Fitting a minibinder to a MarR family regulator

A surface that mixes exposed hydrophobic groups with charges of both signs poses an awkward chemical problem: a binder has to cover the greasy parts without stranding the charges away from water. That was the problem at this site on a MarR family DNA-binding transcriptional regulator from Alphaproteobacteria. All structures and binding changes described here were computed, not measured.

The target sequence: MSILSPQNSIPDALPGPPFFGALLRVVWQHVRDRMLQAIHEAGFADFQEAHFAVFSFPLPDGMRPSELARQKRMSRQAVNYLLSQLEDLGYVERRAADGSDRRLVYLTPRGHEVVAAIFGCLRQLHEQWSKEVGKERFDDFVDVLKQLSTKAQEPTNR

The starting design, a 64-residue minibinder: MKLTFEEFMEKFAKKHGINPDDLSPELKMMLRSLLWAIENGNPKLEKKFREEIQFYLDEYLRNQ

In silico complex, binder last:
């Protein structure tokens, strides 16, 4: 069932001006729900939505927990808690780097299978939405997202 | 013989006429997982990642 039916996406105006932020939130939550469903259908029912906090771009492969905490804007305690859960479930593991006291996080075979499920889901959504809204319109939408995401990653001049 | 990820990525980019600096973070992650699958003899995941990578390559080439 597509969430992006043109006639039913916003049938009436929200109170006050419609903000694209609310629309983004709705669409993004649907994408996350579909990714979680795809992971579960691939046989990984013990993967939980909370795990996306660390099991997301950049993925925890070859990274120190302190680096993950910095990049995810999370406390080291919160990151370590989720990493321990993912490790107990068999999606990640921690190994000492050669010649170092520091431990790095790596994806396990199960972790790599989750990554495959995620990208497969995103491809299927791309194909589905392109068909439902029209290829040209969806390509334009993706191009706008690319432009906005590139600008959002630029350093602030002020 | 094992390649570093950077060597693998550069070979992939050269093969497809892509500047390695232009590879998206998502494509880089898929390449990292593909390299892992090749090195560990996991043909199921290798096939899956090659399919997903081909989809994103087709999208990249659409704009050429």
């Amino acid at each position: 069932m597509s969430i992006l039916s043109p006639q039913n996406s916003i049938p009436d105006a929200l109170p006050g001006p419609p903000f694209f932020g609310a629309l983004l939130r709705v669409v993004w939550q649907h994408v996350r729900d579909r990714m979680l469903q795809a992971i579960h259908e691939a046989g990984f029912a013990d993967f939980q939505e909370a795990h996306f906090a660390v099991f997301s771009f950049p993925l925890p492969d070859g990274m120190r927990p302190s680096e993950l905490a910095r990049q995810k804007r999370m406390s080291r305690q919160a990151v370590n808690y989720l990493l321990s859960q993912l490790e107990d479930l068999g999606y990640v593991e921690r190994r000492a780097a050669d010649g170092s006291d520091r431990r790095l996080v790596y994806l396990t075979p199960r972790g790599h299978e989750v990554v495959a499920a995620i990208f497969g889901c995103l491809r299927q959504l791309h194909e589905q939405w392109s068909k439902e809204v029209g290829k040209e319109r969806f390509d334009d939408f993706v191009d706008v997202l690319k432009q906005l995401s590139t600008k959002a990653q630029e350093p602030t001049n002020r | 013989m094992k390649l570093t990820f950077e060597e693998f990525m550069e070979k992939f980019a050269k093969k497809h006429g892509i500047n390695p600096d232009d590879l998206s973070p998502e494509l880089k992650m898929m390449l990292r997982s593909l390299l892992w699958a090749i090195e560990n003899g996991n043909p199921k995941l290798e096939k899956k990642f090659r399919e997903e990578i081909q989809f994103y390559l087709d999208e990249y080439l659409r704009n050429q």

The binder's second and third helices lay against a mostly helical site, with target V115, A116 and F119 near the middle and R123, D139 and K146 toward one end. Each candidate made one or more replacements in the working design, meaning the best binder up to that point.

Candidate 1. The replacement M30->Y changed a second-helix methionine that rested against target F119. The predicted consequence was weaker binding, and methionine stayed. No reliable pose emerged, but a rigid, bulky tyrosine may have fitted beside F119 less easily than an aliphatic chain.

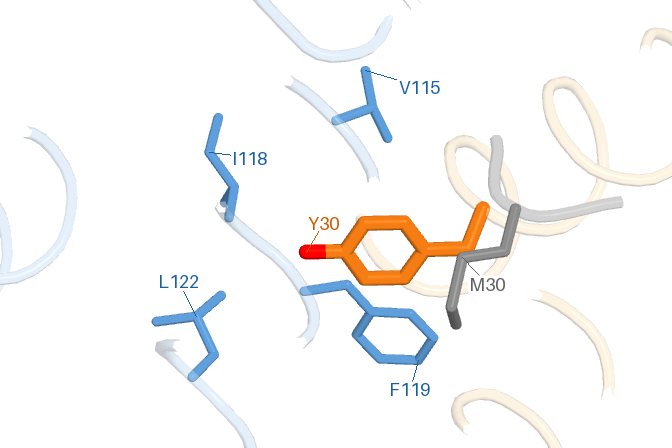
M30->Y near target V115, I118, F119 and L122, with the old side chain in gray, the new one in orange and target residues in blue. Throughout, dashed lines are the polar contacts of just the one model drawn; the description keeps to bonds found in a majority of the models.

Candidate 2. M1->G removed the side chain from the binder's first residue, which sat in a loop with no lasting target contact. Relative to the working design, it seemed to leave modelled complex formation unaffected, and it was not adopted. Glycine made no steady contact either, as suited a position outside the interface.

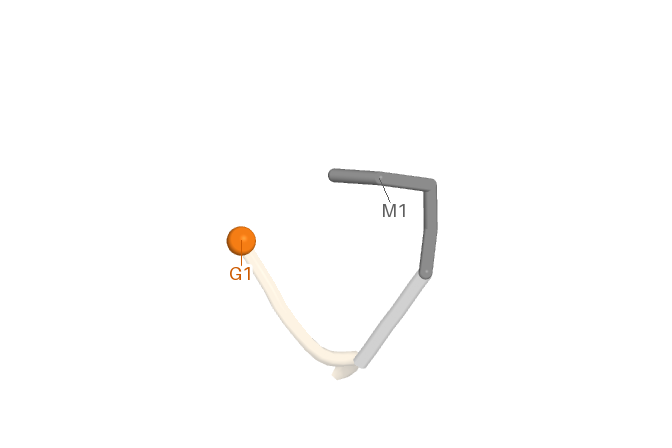
M1->G, with the old binder laid onto the new pose and no target residue close enough to draw.

Candidate 3. Y56->F took the hydroxyl off a third-helix tyrosine that had no consistent contact with the target. With this replacement, the complex was predicted to form about as readily, so tyrosine remained. The new ring met target L122 and R123, and binder M29 reached target F119, while binder R32 lost touch with target D61. These shifts may have offset one another.

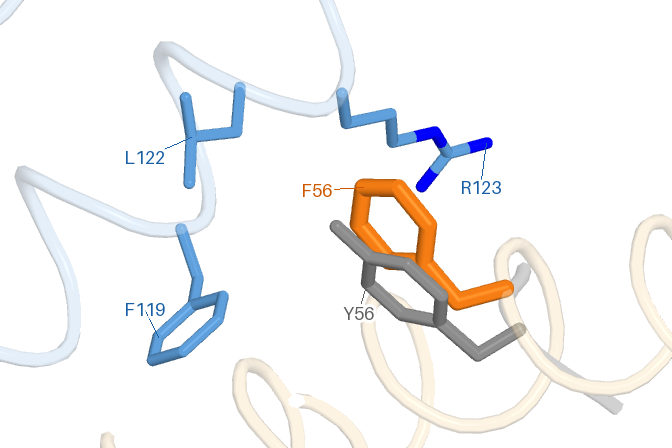
Y56->F with target F119, L122 and R123.

Candidate 4. W36->H put a smaller, more polar ring in place of a second-helix tryptophan that lay against target P109 and H112. Applied to this binder, it was predicted to benefit binding, and it entered the working design. Histidine touched the same residues, so the contacts alone did not explain the gain. Perhaps a compact ring suited this edge of the site better than a broad indole.

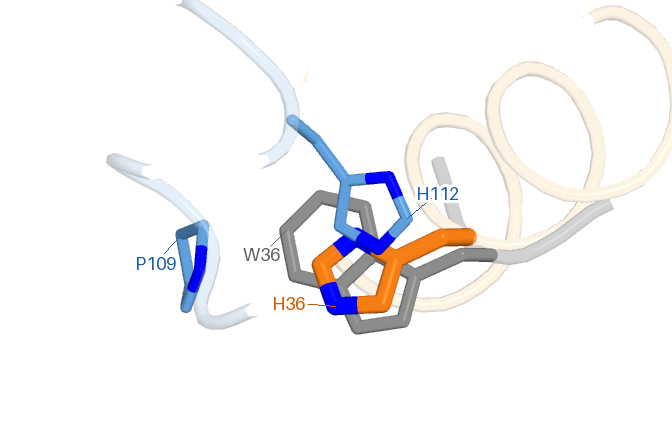
W36->H with target P109 and H112.

Candidate 5. E52->K and E59->D altered the third helix together. Binder E52 had touched target F119 and formed a salt bridge with R123, while binder E59 lay against target H126, near the similarly charged D139. The pair was expected to weaken binding greatly and was dropped. The complex could not be modelled with confidence. Turning an attraction to R123 into a repulsion was a plausible cause, though the shorter acid at 59 could also have contributed.

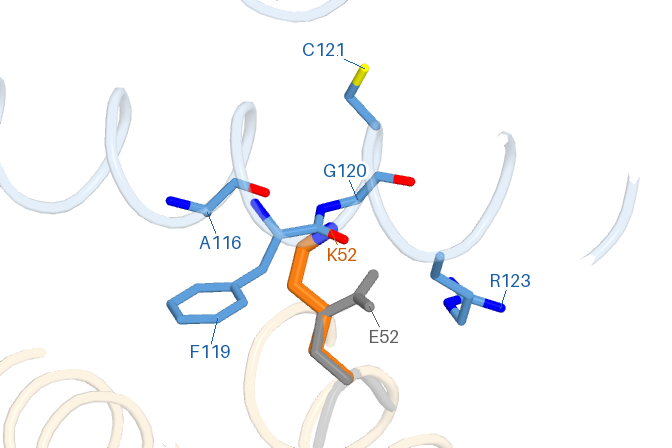
E52->K, with the variant laid onto the earlier design's pose, near target A116, F119, G120 and R123.

Candidate 6. F49->G stripped away a third-helix ring that covered target V115 and A116. The computed consequence was much weaker binding, and phenylalanine was retained. The binder found no convincing placement. Glycine probably left those small hydrophobic side chains uncovered, and its flexible backbone may also have loosened the helix.

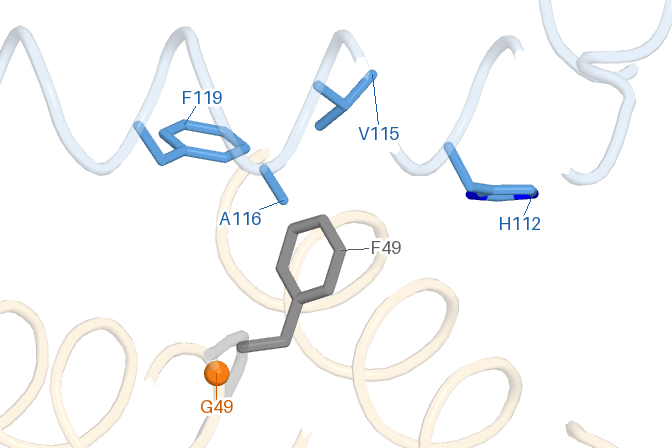
F49->G with target H112, V115, A116 and F119.

Candidate 7. F55->S came with E59->Q, both in the third helix. The phenylalanine had lain across target R123, H126 and E127, and the glutamate against target H126, near D139. Relative to the working design, the pair strongly disfavored complex formation in the prediction and was discarded. The pose was uncertain. Losing the ring's broad surface may have outweighed any relief from neutralizing the acid, but the effects were not separated.

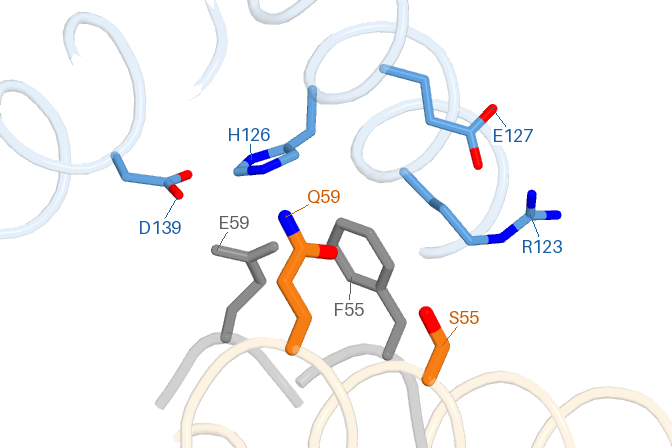
F55->S and E59->Q with target R123, H126, E127 and D139.

Candidate 8. E26->M made a second-helix position nonpolar where glutamate had touched target F57 and F119. With this replacement, the complex was predicted to form less readily, so glutamate stayed. Methionine kept the same aromatic neighbors, and binder M29 gained contact with target F119, which left the loss unexplained. Glutamate may have offered a useful combination of carbons against the rings and a charged tip in water.

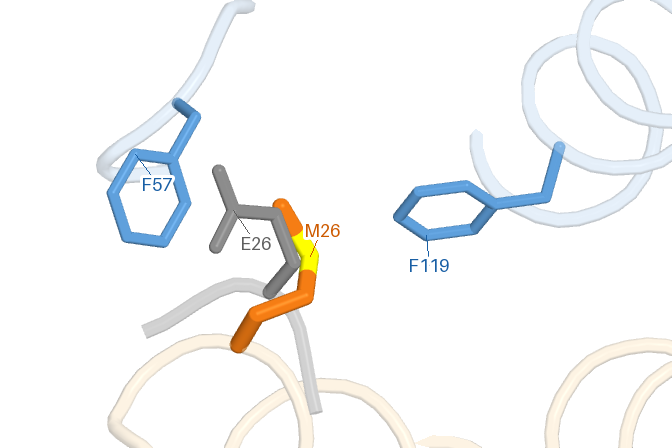
E26->M with target F57 and F119.

Candidate 9. F55->M exchanged the ring lying over target R123, H126 and E127 for a flexible hydrophobic chain. In this binder it was predicted to be highly detrimental to binding, and it was set aside. No trustworthy pose was available. Hydrophobicity alone apparently did not suffice, perhaps because a flat ring matched the flat arginine and histidine groups better.

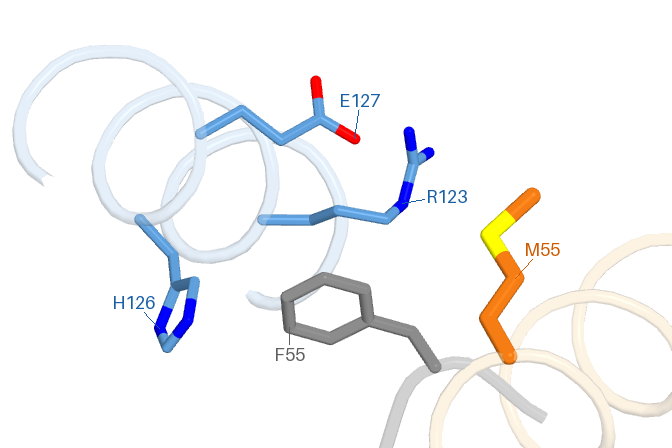
F55->M with target R123, H126 and E127.

Candidate 10. F49->S placed a small polar residue where the ring had covered target V115 and A116. It was expected to weaken binding and was not kept. The binder's placement was again unresolved. Serine and glycine both gave up hydrophobic cover, the likely common cause, and serine's milder penalty may have reflected a less floppy backbone.

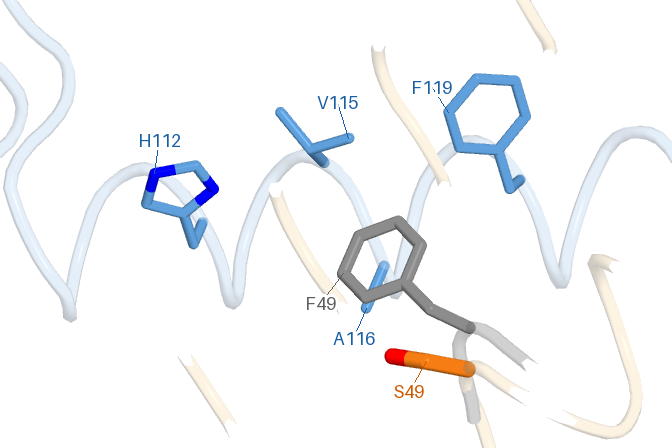
F49->S with target H112, V115, A116 and F119.

Candidate 11. E26->H changed the glutamate beside target F57 and F119, while L45->I changed a third-helix leucine touching target H112 and E113. The predicted consequence was a large loss of binding, and neither was carried forward. Without a dependable pose, the cause remained open. Histidine removed the charge at 26, as methionine had, and isoleucine's branch near the backbone may have suited the helix poorly.

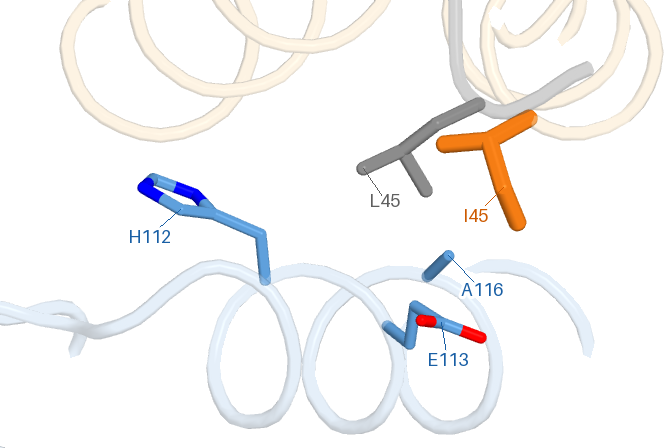
L45->I with target H112, E113 and A116.

Candidate 12. M29->L in the second helix was paired with K48->E in the third. The methionine had contacted target loop residues F57 and L59, and the lysine had leaned on target A116. Compared with the working design, the pair seemed to strongly disfavor modelled complex formation and was dropped. No clear arrangement emerged. Leucine's branching, the reversed charge or both could have been responsible.

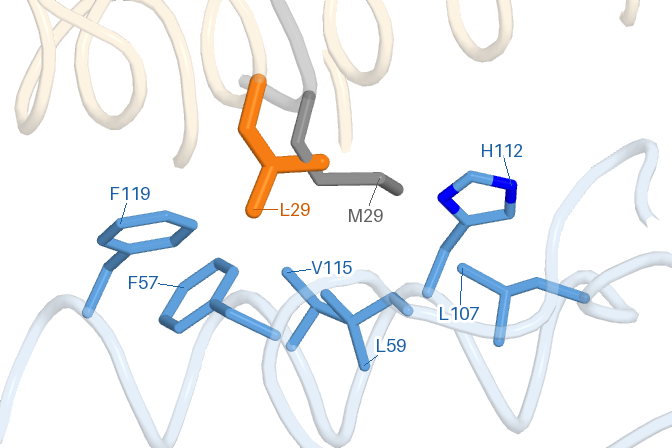
M29->L with target F57, L59, L107, H112, V115 and F119.

Candidate 13. E51->D shortened a third-helix acid that only grazed target R123. The resulting complex was predicted to form about as readily, leaving the working design unchanged. Aspartate likewise just brushed R123, and binder S33 settled against target H112. Keeping the same charge at a marginal contact probably changed little.

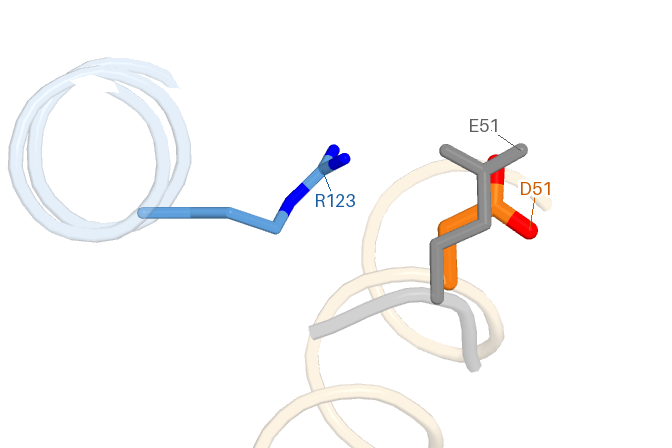
E51->D with target R123.

Candidate 14. E52->M removed the charge from the glutamate that touched target F119 and bridged to R123. Applied to this binder, it was predicted to harm binding, and glutamate was retained. Methionine lay against target A116 and F119 but no longer engaged R123. The new hydrophobic contact apparently could not repay the lost salt bridge, a reading consistent with the earlier pair containing E52->K.

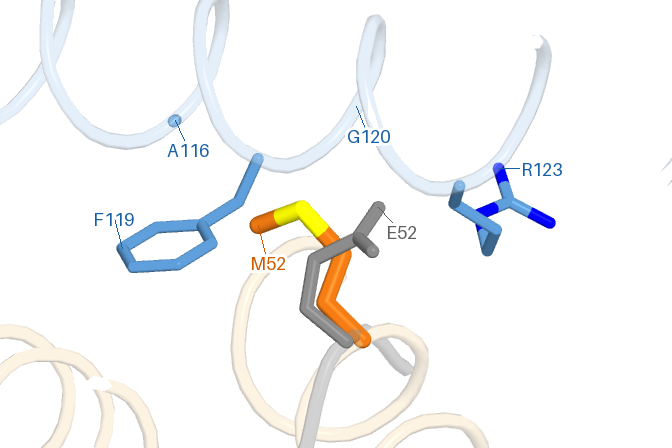
E52->M with target A116, F119, G120 and R123.

Candidate 15. E51->K reversed the charge of the glutamate at the fringe of target R123. It was expected to improve binding and joined the working design. The lysine placed a positive charge near the positive arginine, so local contacts did not explain the result. It may instead have helped the charge balance along the binder's acid-rich third helix.

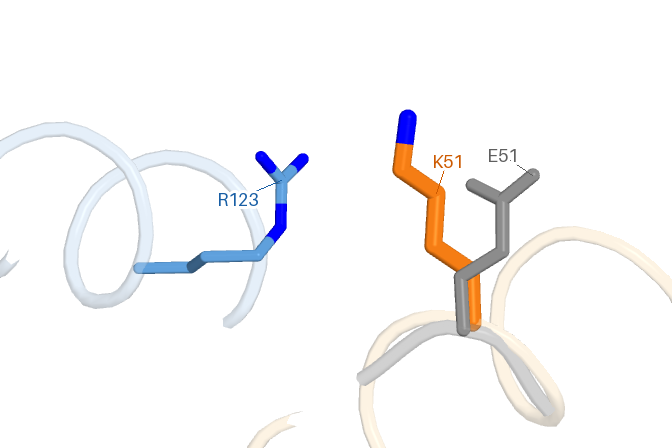
E51->K with target R123.

Candidate 16. M30->L changed the methionine on target F119, and N63->S changed an asparagine at the end of the third helix that scarcely reached target D143 and K146. The computed consequence was stronger binding, and both were carried forward. Leucine stayed on F119, while serine sat against K146 and hydrogen-bonded to it. Binder L45 lost contact with target H112, and binder R62 was no longer near the like charge of target K135. The new hydrogen bond, the eased repulsion or a better fit by leucine could have helped, but neither replacement was tested alone.

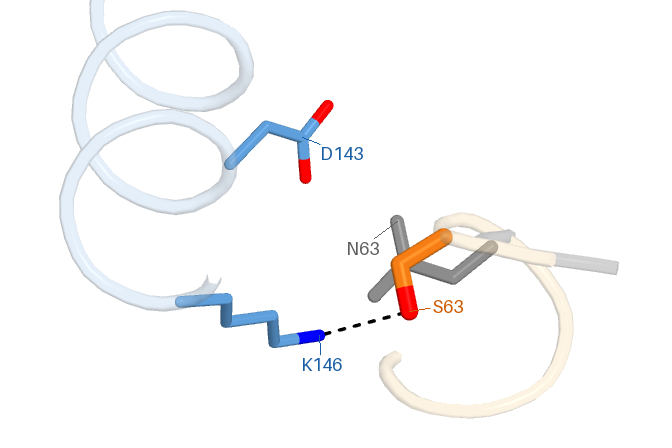
N63->S with target D143 and K146.

Candidate 17. M29->T shortened the methionine that now touched target F57, L59 and V115. Relative to the working design, it seemed to leave predicted complex formation about the same, and it was not adopted. Threonine kept F57 and L59 and traded V115 for F119, while binder R32 lost a hydrogen bond to the backbone of target D61. Methionine thus appeared dispensable, although this did not reveal which half of the M29->L and K48->E pair had been costly.

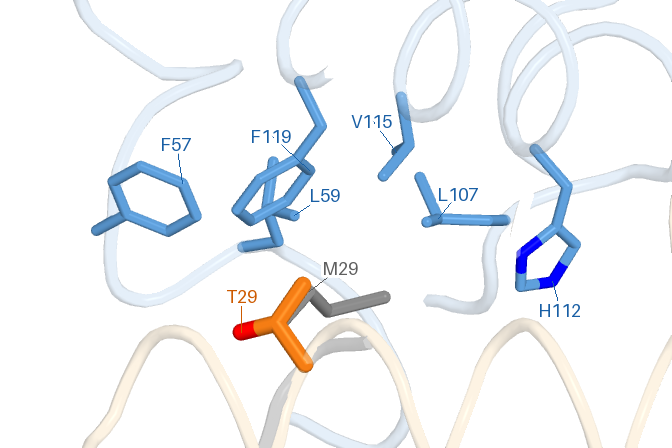
M29->T with target F57, L59, L107, H112, V115 and F119.

The best design overall was candidate 16, which carried M30->L, W36->H, E51->K and N63->S. It was predicted to bind far better than the starting design, with a confidently modelled interface.

Its sequence: MKLTFEEFMEKFAKKHGINPDDLSPELKMLLRSLLHAIENGNPKLEKKFRKEIQFYLDEYLRSQ

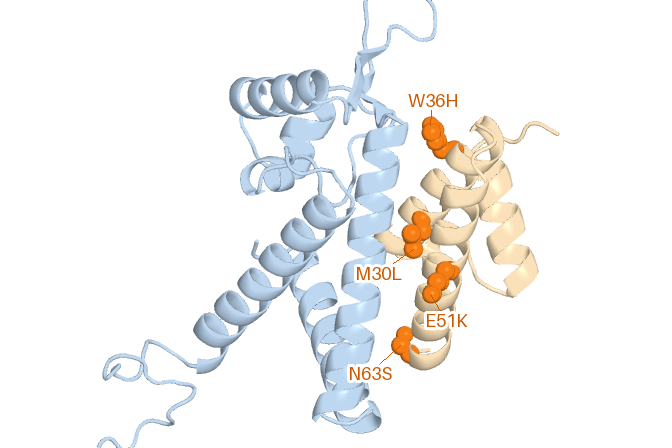
The whole final complex, with the target in pale blue, the binder in pale orange and side chains that differ from the start as orange spheres.

The predictions favored a binder with phenylalanine at 49 to cover target V115 and A116, another at 55 against target R123 and H126, and glutamate at 52 to pair with R123. On the second helix, they preferred glutamate at 26 beside target F57 and F119, an aliphatic chain at 30 on F119, and histidine over tryptophan at 36. Binder R32 and R62 formed salt bridges with target acids, though neither was varied. Lysine at 51 was favored for unclear reasons, as was serine at 63 in company with leucine at 30, while position 29 accepted methionine or threonine.

The changes to avoid, by the same predictions, were small residues at 49, loss of the ring at 55, tyrosine at 30 and removal of the acids at 26 and 52. Even beside the target's aromatic rings, those two binder positions were modelled to do better with glutamate than with hydrophobic methionine.